The target is the phenylalanine--tRNA ligase beta subunit from Verrucomicrobiota, possibly just one domain of it.

Target sequence: MRTAKPKVDVYDLKGILEEFLEHFGVRGVNHARRPDSTGLFLESATISLGKNALGEMGQLLPALAKHYDLRDAVLLAELNLDLLLARRNQSKTFKALPAYPAIRRDVAMLVPEATTHEAVLNTVRQTKPQNLEAIELFDVFRGKNVPDGQKSMAYAFTYRNPERTLTDAEVNAAQEKLVEQLKRTIQATVRES

Starting minibinder: RRRRFRRGGLFVDIEAYRDRRTGDDRLVIVVLSDERSMERFAMVLAEAEEPSESLFEYLRAAR

Predicted starting complex, target first:
């Protein structure tokens, strides 16, 4: 599958968009391709939700990408957020039925540059923190206030029990164990953001 | 209101903004192959939002 093709193309954008819309809880999205270039896109698609225009997506014209000093293909989508929110609220699923609330804890940590997301996931798996439902890497930062050779990785840990509401105390206890193991295993320095 | 993440070796940025001319909230999704390009594009987004223009109108105006 790895060939001399561009590193990123419109199908990558479409896949990410479809995954995003699925998690957002929106169905009935249609794409209509525009294979010819426009004043903005090399190739693109209009996006609709039923009869309503939702937006458009495409690969930015290479000349415009070069103008902004961007190396590779730039894939863009712009969507009407008001419409997305309206359709999300109308799309009831069994997942939206009352469940006990989740508790989220964000952690920003400084790690060696070589540290991978996989290494963090492995540490979490070995720690087996109670009631952990989801792990999300939502930011990677380098630059000001980050020592050379290191990077900041920001994670959201979501805790939920399907049968009851969790207390802050038990979530804090699970989180503390997880953070301690991260410090030991991947040499993390933890900061609250 | 920005969310940035990686997916299959790609860098993804999702940002919401208000188009002040129409009053609509818009969601922009950007997919790039490297982090430096993501930083550059974040600056372009900030410039487009400063004068309250649509991102796509702003980009079309550049040559």
């Amino acid at each position: 599958m790895r060939t001399a093709k561009p590193k990123v193309d419109v199908y990558d954008l479409k896949g990410i968009l479809e995954e995003f819309l699925e998690h957002f809880g929106v169905r009935g999205v249609n794409h209509a391709r525009r294979p010819d270039s426009t004043g903005l896109f090399l190739e693109s698609a209009t996006i609709s939700l039923g009869k309503n225009a939702l937006g458009e997506m495409g690969q930015l014209l290479p000349a415009l990408a070069k103008h902004y000093d961007l190396r590779d293909a730039v894939l863009l989508a712009e969507l009407n957020l008001d419409l997305l929110l309206a359709r999300r609220n109308q799309s009831k699923t069994f997942k939206a039925l009352p469940a006990y609330p989740a508790i989220r804890r964000d952690v920003a940590m400084l790690v060696p540059e070589a540290t991978t997301h996989e290494a963090v996931l492995n540490t979490v798996r070995q720690t087996k923190p109670q009631n952990l439902e989801a792990i999300e890497l939502f930011d990677v930062f380098r630059g000001k206030n980050v020592p050379d050779g290191q990077k900041s990785m920001a994670y959201a840990f979501t805790y939920r029990n399907p049968e009851r509401t969790l207390t802050d105390a038990e979530v804090n206890a699970a989180q503390e164990k997880l953070v301690e193991q991260l410090k030991r295993t991947i040499q993390a320095t933890v900061r609250e953001s | 209101r920005r969310r940035r993440f990686r997916r299959g070796g790609l860098f993804v940025d999702i940002e919401a903004y208000r188009d002040r001319r129409t009053g609509d909230d818009r969601l922009v999704i950007v997919v790039l192959s490297d982090e430096r390009s993501m930083e550059r594009f974040a600056m372009v987004l900030a410039e487009a939002e400063e004068p309250s223009e649509s991102l796509f109108e702003y980009l079309r105006a550049a040559r």

Everything said here about structures and binding comes from computation, not measurement.

Round 1. The starting design is the template, meaning the best so far. Its R3 has no steady contact, D34 lies near target D72, and F41 rests against target L70 and L76. How would R to L at position 3, D to A at 34 and F to S at 41 affect binding?

Result: They are predicted to weaken it. None of the new residues holds a contact, and the binder shifts, leaving target I16 less covered. Losing a hydrophobic anchor at 41 may contribute.

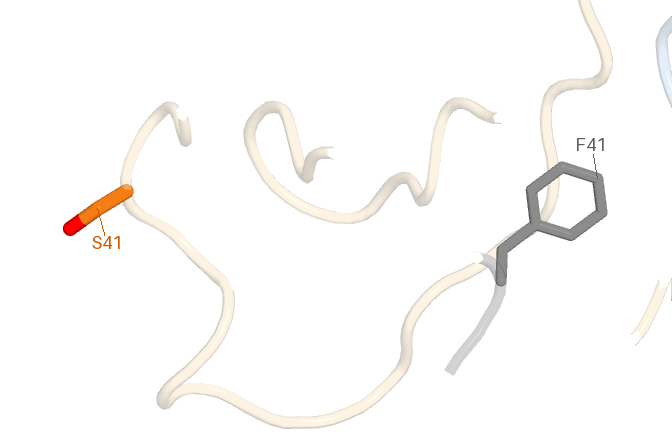
F to S at 41 (old binder overlaid on the new pose), with no target residue near enough to draw; close-ups show old side chains gray, new ones orange and target residues blue. In every panel, a dashed line is a polar contact in that particular model; some don't hold up in repeat predictions, and the text doesn't count them.

Round 2. Binder R26 touches target E78, and R36 sits near the like-charged target R71. Does R to H at both positions gain or lose affinity?

Result: Neither, in the prediction, so the template stays. The histidines hydrogen-bond to target E78 and D69, but binder Y17 loses its bond to E78, perhaps offsetting the gain.

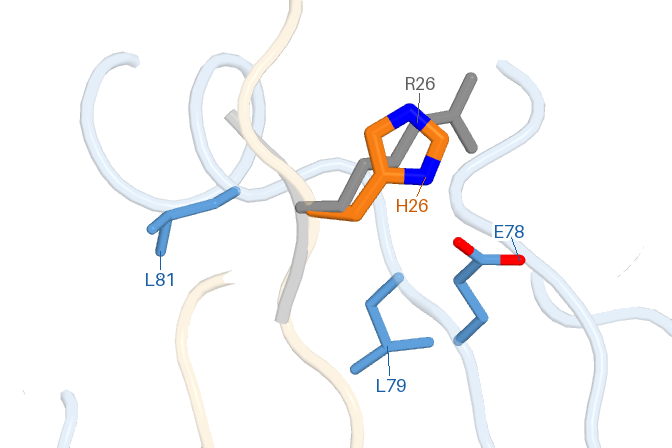
R to H at 26 beside target E78, L79 and L81, old binder overlaid.

Round 3. In the binder's second helix, L55 grazes target E78, while F56 lies against target L40, F41, E56, L76 and E78. With L to I at position 55 and F to T at 56, is binding tighter or looser?

Result: Tighter, as modelled, and this becomes the template. Both new backbones hydrogen-bond to E78, as does the threonine side chain, which still touches L40. A small polar residue probably suits this acidic spot, though neither change is tested alone.

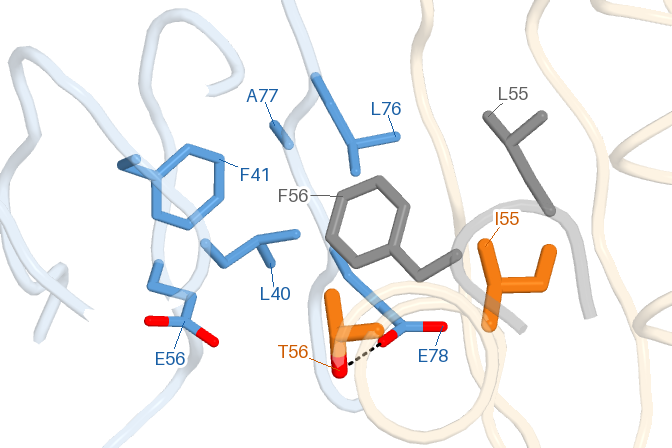
L to I at 55 and F to T at 56, near target L40, E56, L76 and E78.

Round 4. Binder R7 forms a salt bridge with target E19, F41 contacts target L60, L70 and V74, and R63 meets target G39 and L64. Do R to Y at position 7, F to V at 41 and R to N at 63 make a better binder?

Result: No, it is computed to be about the same and is set aside. Y7 hydrogen-bonds to E19 and touches I16, V41 retains L70, and N63 retains G39. These partial replacements apparently suffice.

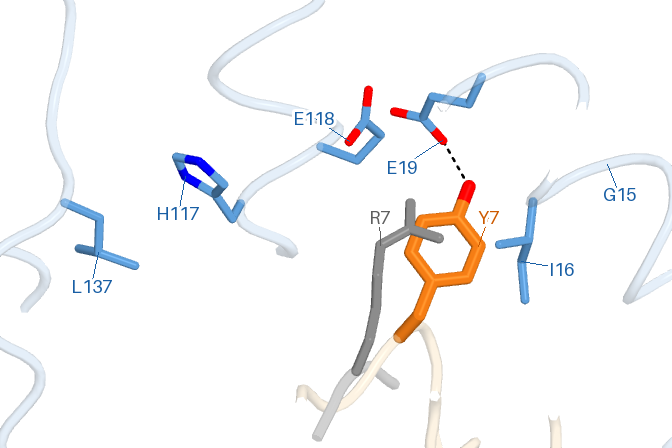
R to Y at 7, near target I16 and E19.

Round 5. Binder G8 has no lasting contact, and T56 bonds to target E78. How would G to Y at position 8 and T to K at 56 alter the interaction?

Result: They are expected to weaken it. Y8 bonds to target E19, and K56 forms salt bridges with target E56 and E78, but threonine's hydrogen bonds disappear. Those may matter more than matching charges.

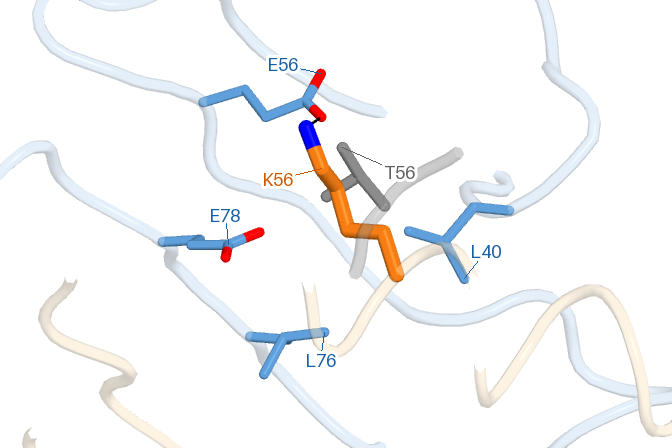
T to K at 56, near target L40, E56, L76 and E78.

Round 6. Binder A16 skims target L81, V31 contacts target L13, I16 and L75, and R63 meets target G39 and L64. Is affinity gained or lost with A to V at position 16, V to F at 31 and R to Y at 63?

Result: A loss is predicted. V16 reaches L81, F31 keeps valine's partners, and Y63 trades G39 for target A63 and H67. Binder V12 loses target I16, possibly because the ring at 31 crowds it.

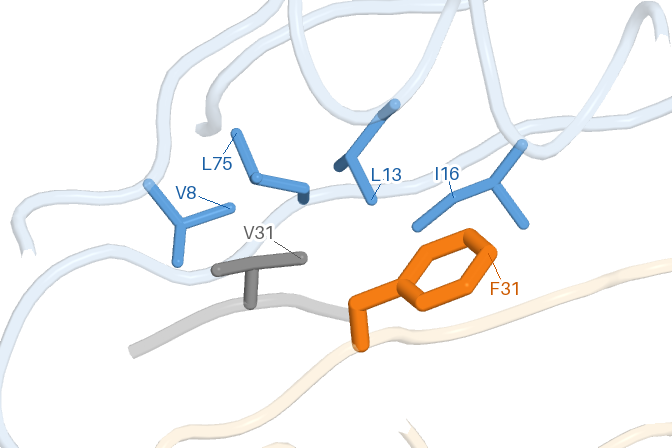
V to F at 31, among target V8, L13, I16 and L75.

Round 7. Binder A16 and G23 only brush target L81 and D82, respectively, while V28 touches target L76. Do A to V at position 16, G to A at 23 and V to I at 28 tighten or loosen binding?

Result: Neither; modelled binding is similar, and the template stands. V16 meets L81, A23 remains marginal and I28 keeps L76, so the added carbons seem merely tolerated.

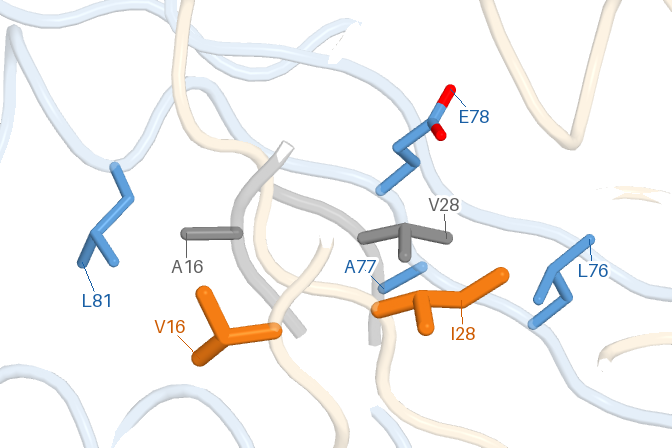
A to V at 16 and V to I at 28, beside target L76, A77, E78 and L81.

Round 8. Binder L10 covers target V8 and D12, T56 bonds to target E78, and A62 grazes target Y68. Do L to I at position 10, T to W at 56 and A to R at 62 improve the binder?

Result: No, the prediction is worse. I10 loses D12, and R62 adds little. W56 makes broad contact and its own hydrogen bonds, but the backbone bonds from 55 and 56 to E78 vanish, suggesting that bulk obstructs them.

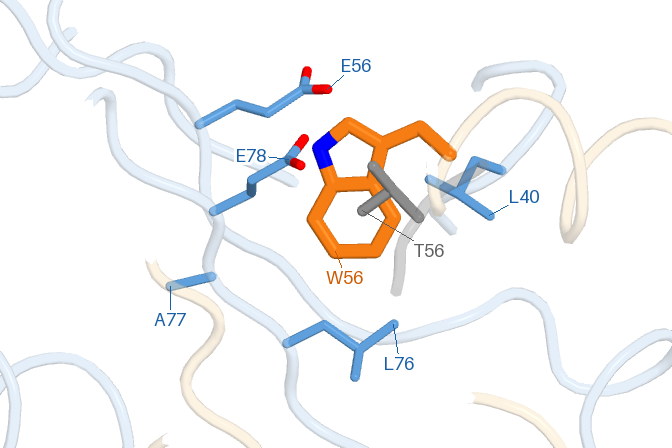
T to W at 56, against target L40, E56, L76, A77 and E78.

Round 9. Binder R7 pairs with target E19, and L10 covers target V8 and D12. What would R to T at position 7 and L to Y at 10 do to binding?

Result: They would weaken it, by prediction. Y10 keeps leucine's partners, while T7 touches target I16 but misses E19, a plausible cost.

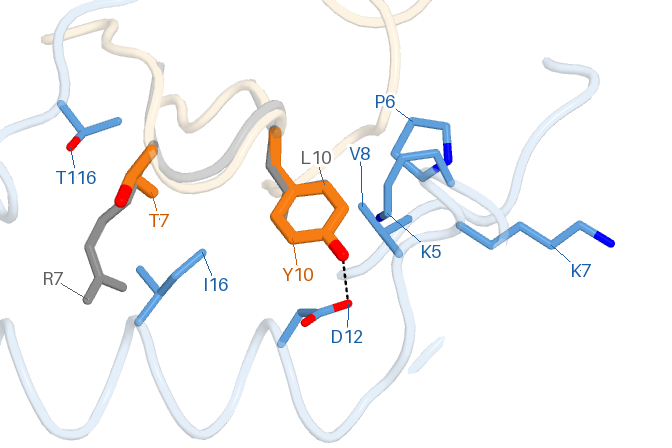
R to T at 7 and L to Y at 10, near target V8, D12 and I16, old binder overlaid.

Round 10. Binder G8 has no steady partner, D25 bonds through its backbone to target L81 and D82, and L59 contacts target L40 and Y68. Does affinity rise or fall with G to F at position 8, D to F at 25 and L to I at 59?

Result: Computed affinity falls. F25 keeps the backbone bonds and removes a like-charge pairing, but F8 finds no partner and I59 loses Y68. That lost contact, or replacing a flexible loop glycine, may be responsible.

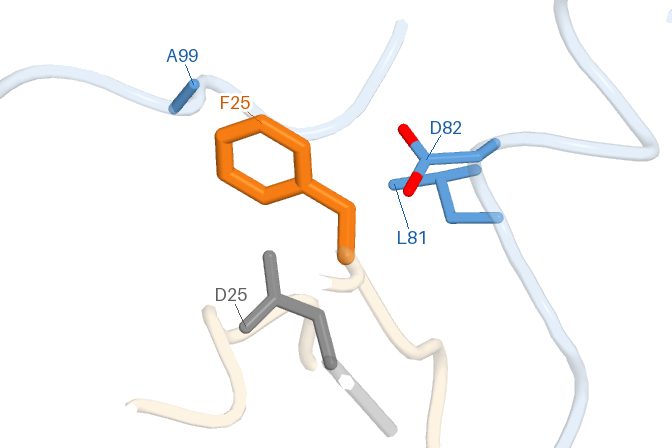
D to F at 25, near target L81 and D82.

Round 11. Binder R7 pairs with target E19, D25 faces the like-charged target D82, and V28 touches target L76. With R to A at position 7, D to R at 25 and V to G at 28, is the hold tighter or looser?

Result: Looser, in the model. R25 gains a salt bridge to D82, but A7 loses E19 and G28 loses L76. Glycine may also destabilize the strand that pairs with the target.

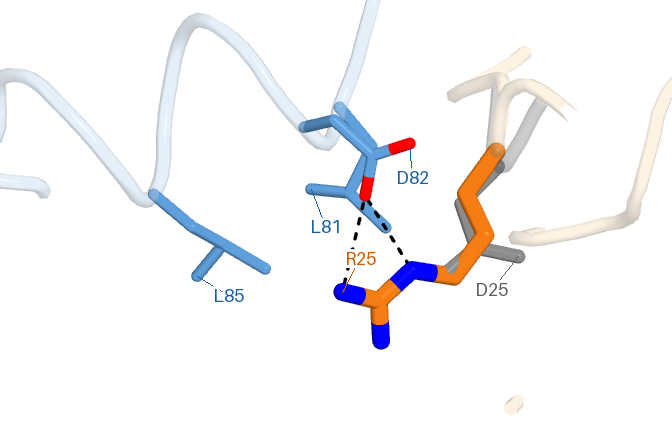
D to R at 25, near target L81, D82 and L85.

Round 12. Binder L27 contacts target F20 and L79, while R7 and V28 hold target E19 and L76. Do R to A at position 7, L to V at 27 and V to G at 28 make a better binder?

Result: No, a worse one is predicted. V27 preserves leucine's contacts, so suspicion falls on the two changes shared with round 11.

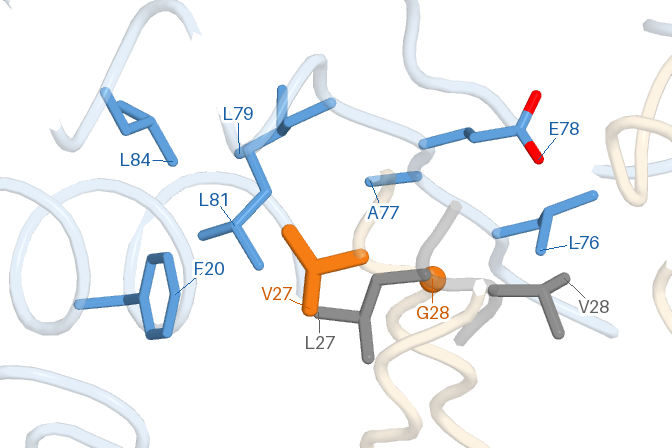
L to V at 27 and V to G at 28, near target F20, L76, E78 and L79.

Round 13. Binder V30 skims the target's strand, S33 hydrogen-bonds to target D72, and R60 pairs with target E56. How would V to Y at position 30, S to Y at 33 and R to K at 60 affect the interaction?

Result: It is expected to weaken. Y30 stays marginal, Y33 touches D72 without bonding, and K60 loses the salt bridge. Backbone bonds from 55 and 56 to target E78 also go, so lost polar contacts are the likely cause.

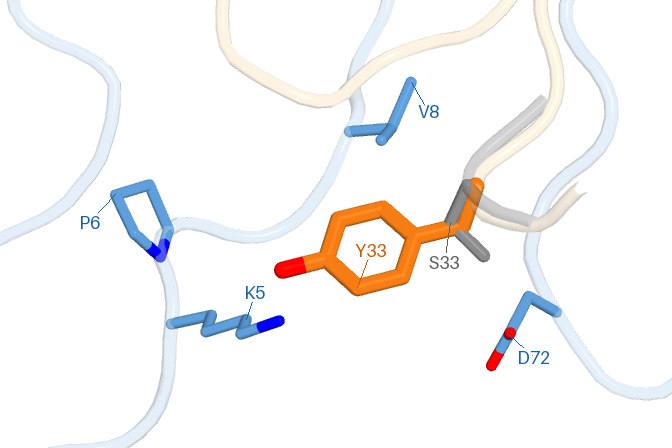
S to Y at 33, near target V8 and D72, old binder overlaid.

Round 14. Binder D25 faces target D82, L27 contacts target F20 and L79, and R63 meets target G39 and L64. Do D to R at position 25, L to V at 27 and R to Q at 63 gain or lose affinity?

Result: They gain predicted affinity, giving a new template. R25 forms a salt bridge with D82, V27 keeps its partners, Q63 keeps G39, and binder I14 and I29 now reach F20. Turning repulsion into attraction plausibly helps, a benefit perhaps masked in round 11.

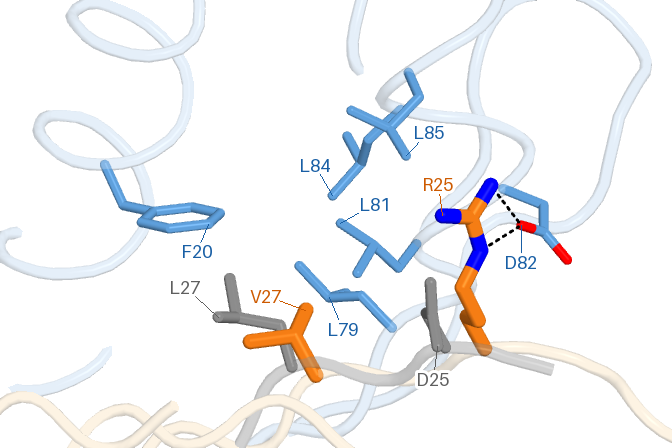
D to R at 25 and L to V at 27, near target F20, L79, L81 and D82.

Round 15. Binder F11 has no steady contact, while A16 and S37 graze target L81 and L70, respectively. With F to N at position 11, A to V at 16 and S to D at 37, is binding tighter or looser?

Result: Tighter, as computed, and all three are kept. N11 has no partner, and V16 meets L81. D37 hydrogen-bonds to the backbone of target R71 and D72, while binder D34 and R36 gain salt bridges with target R71 and D69. This network may explain the gain, since V16 accompanied no improvement earlier.

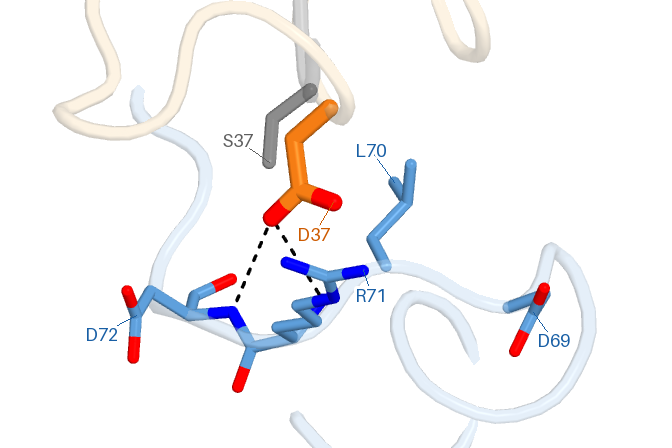
S to D at 37, beside target D69, L70, R71 and D72.

The best design combines rounds 3, 14 and 15, and is predicted to bind far better than the start, with a confidently modelled interface.

Final sequence: RRRRFRRGGLNVDIEVYRDRRTGDRRVVIVVLSDERDMERFAMVLAEAEEPSESITEYLRAAQ

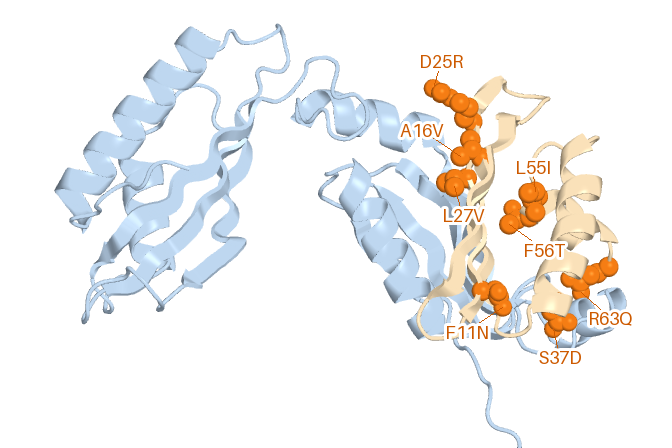
The final complex, with the target pale blue, the binder pale orange and changed side chains as orange spheres.

The predictions favor a binder strand at positions 25 to 31 that pairs with the backbone of target L75, A77, L79 and L81. Aliphatic side chains at 27, 28, 29 and 31 cover target F20, L76, L13 and I16, while hydrophobic residues at 41 and 59 meet target L70, L40 and Y68.

Around this core, they favor threonine at 56 for target E78, arginine at 25 for D82, aspartate at 37 for the R71 loop, and arginine or tyrosine at 7 for E19. They disfavor designs with glycine at 28, serine at 41, short side chains at 7, bulky ones at 56, or aromatics at 8, 31 and 33. Because the changes came in groups, each preference remains an inference.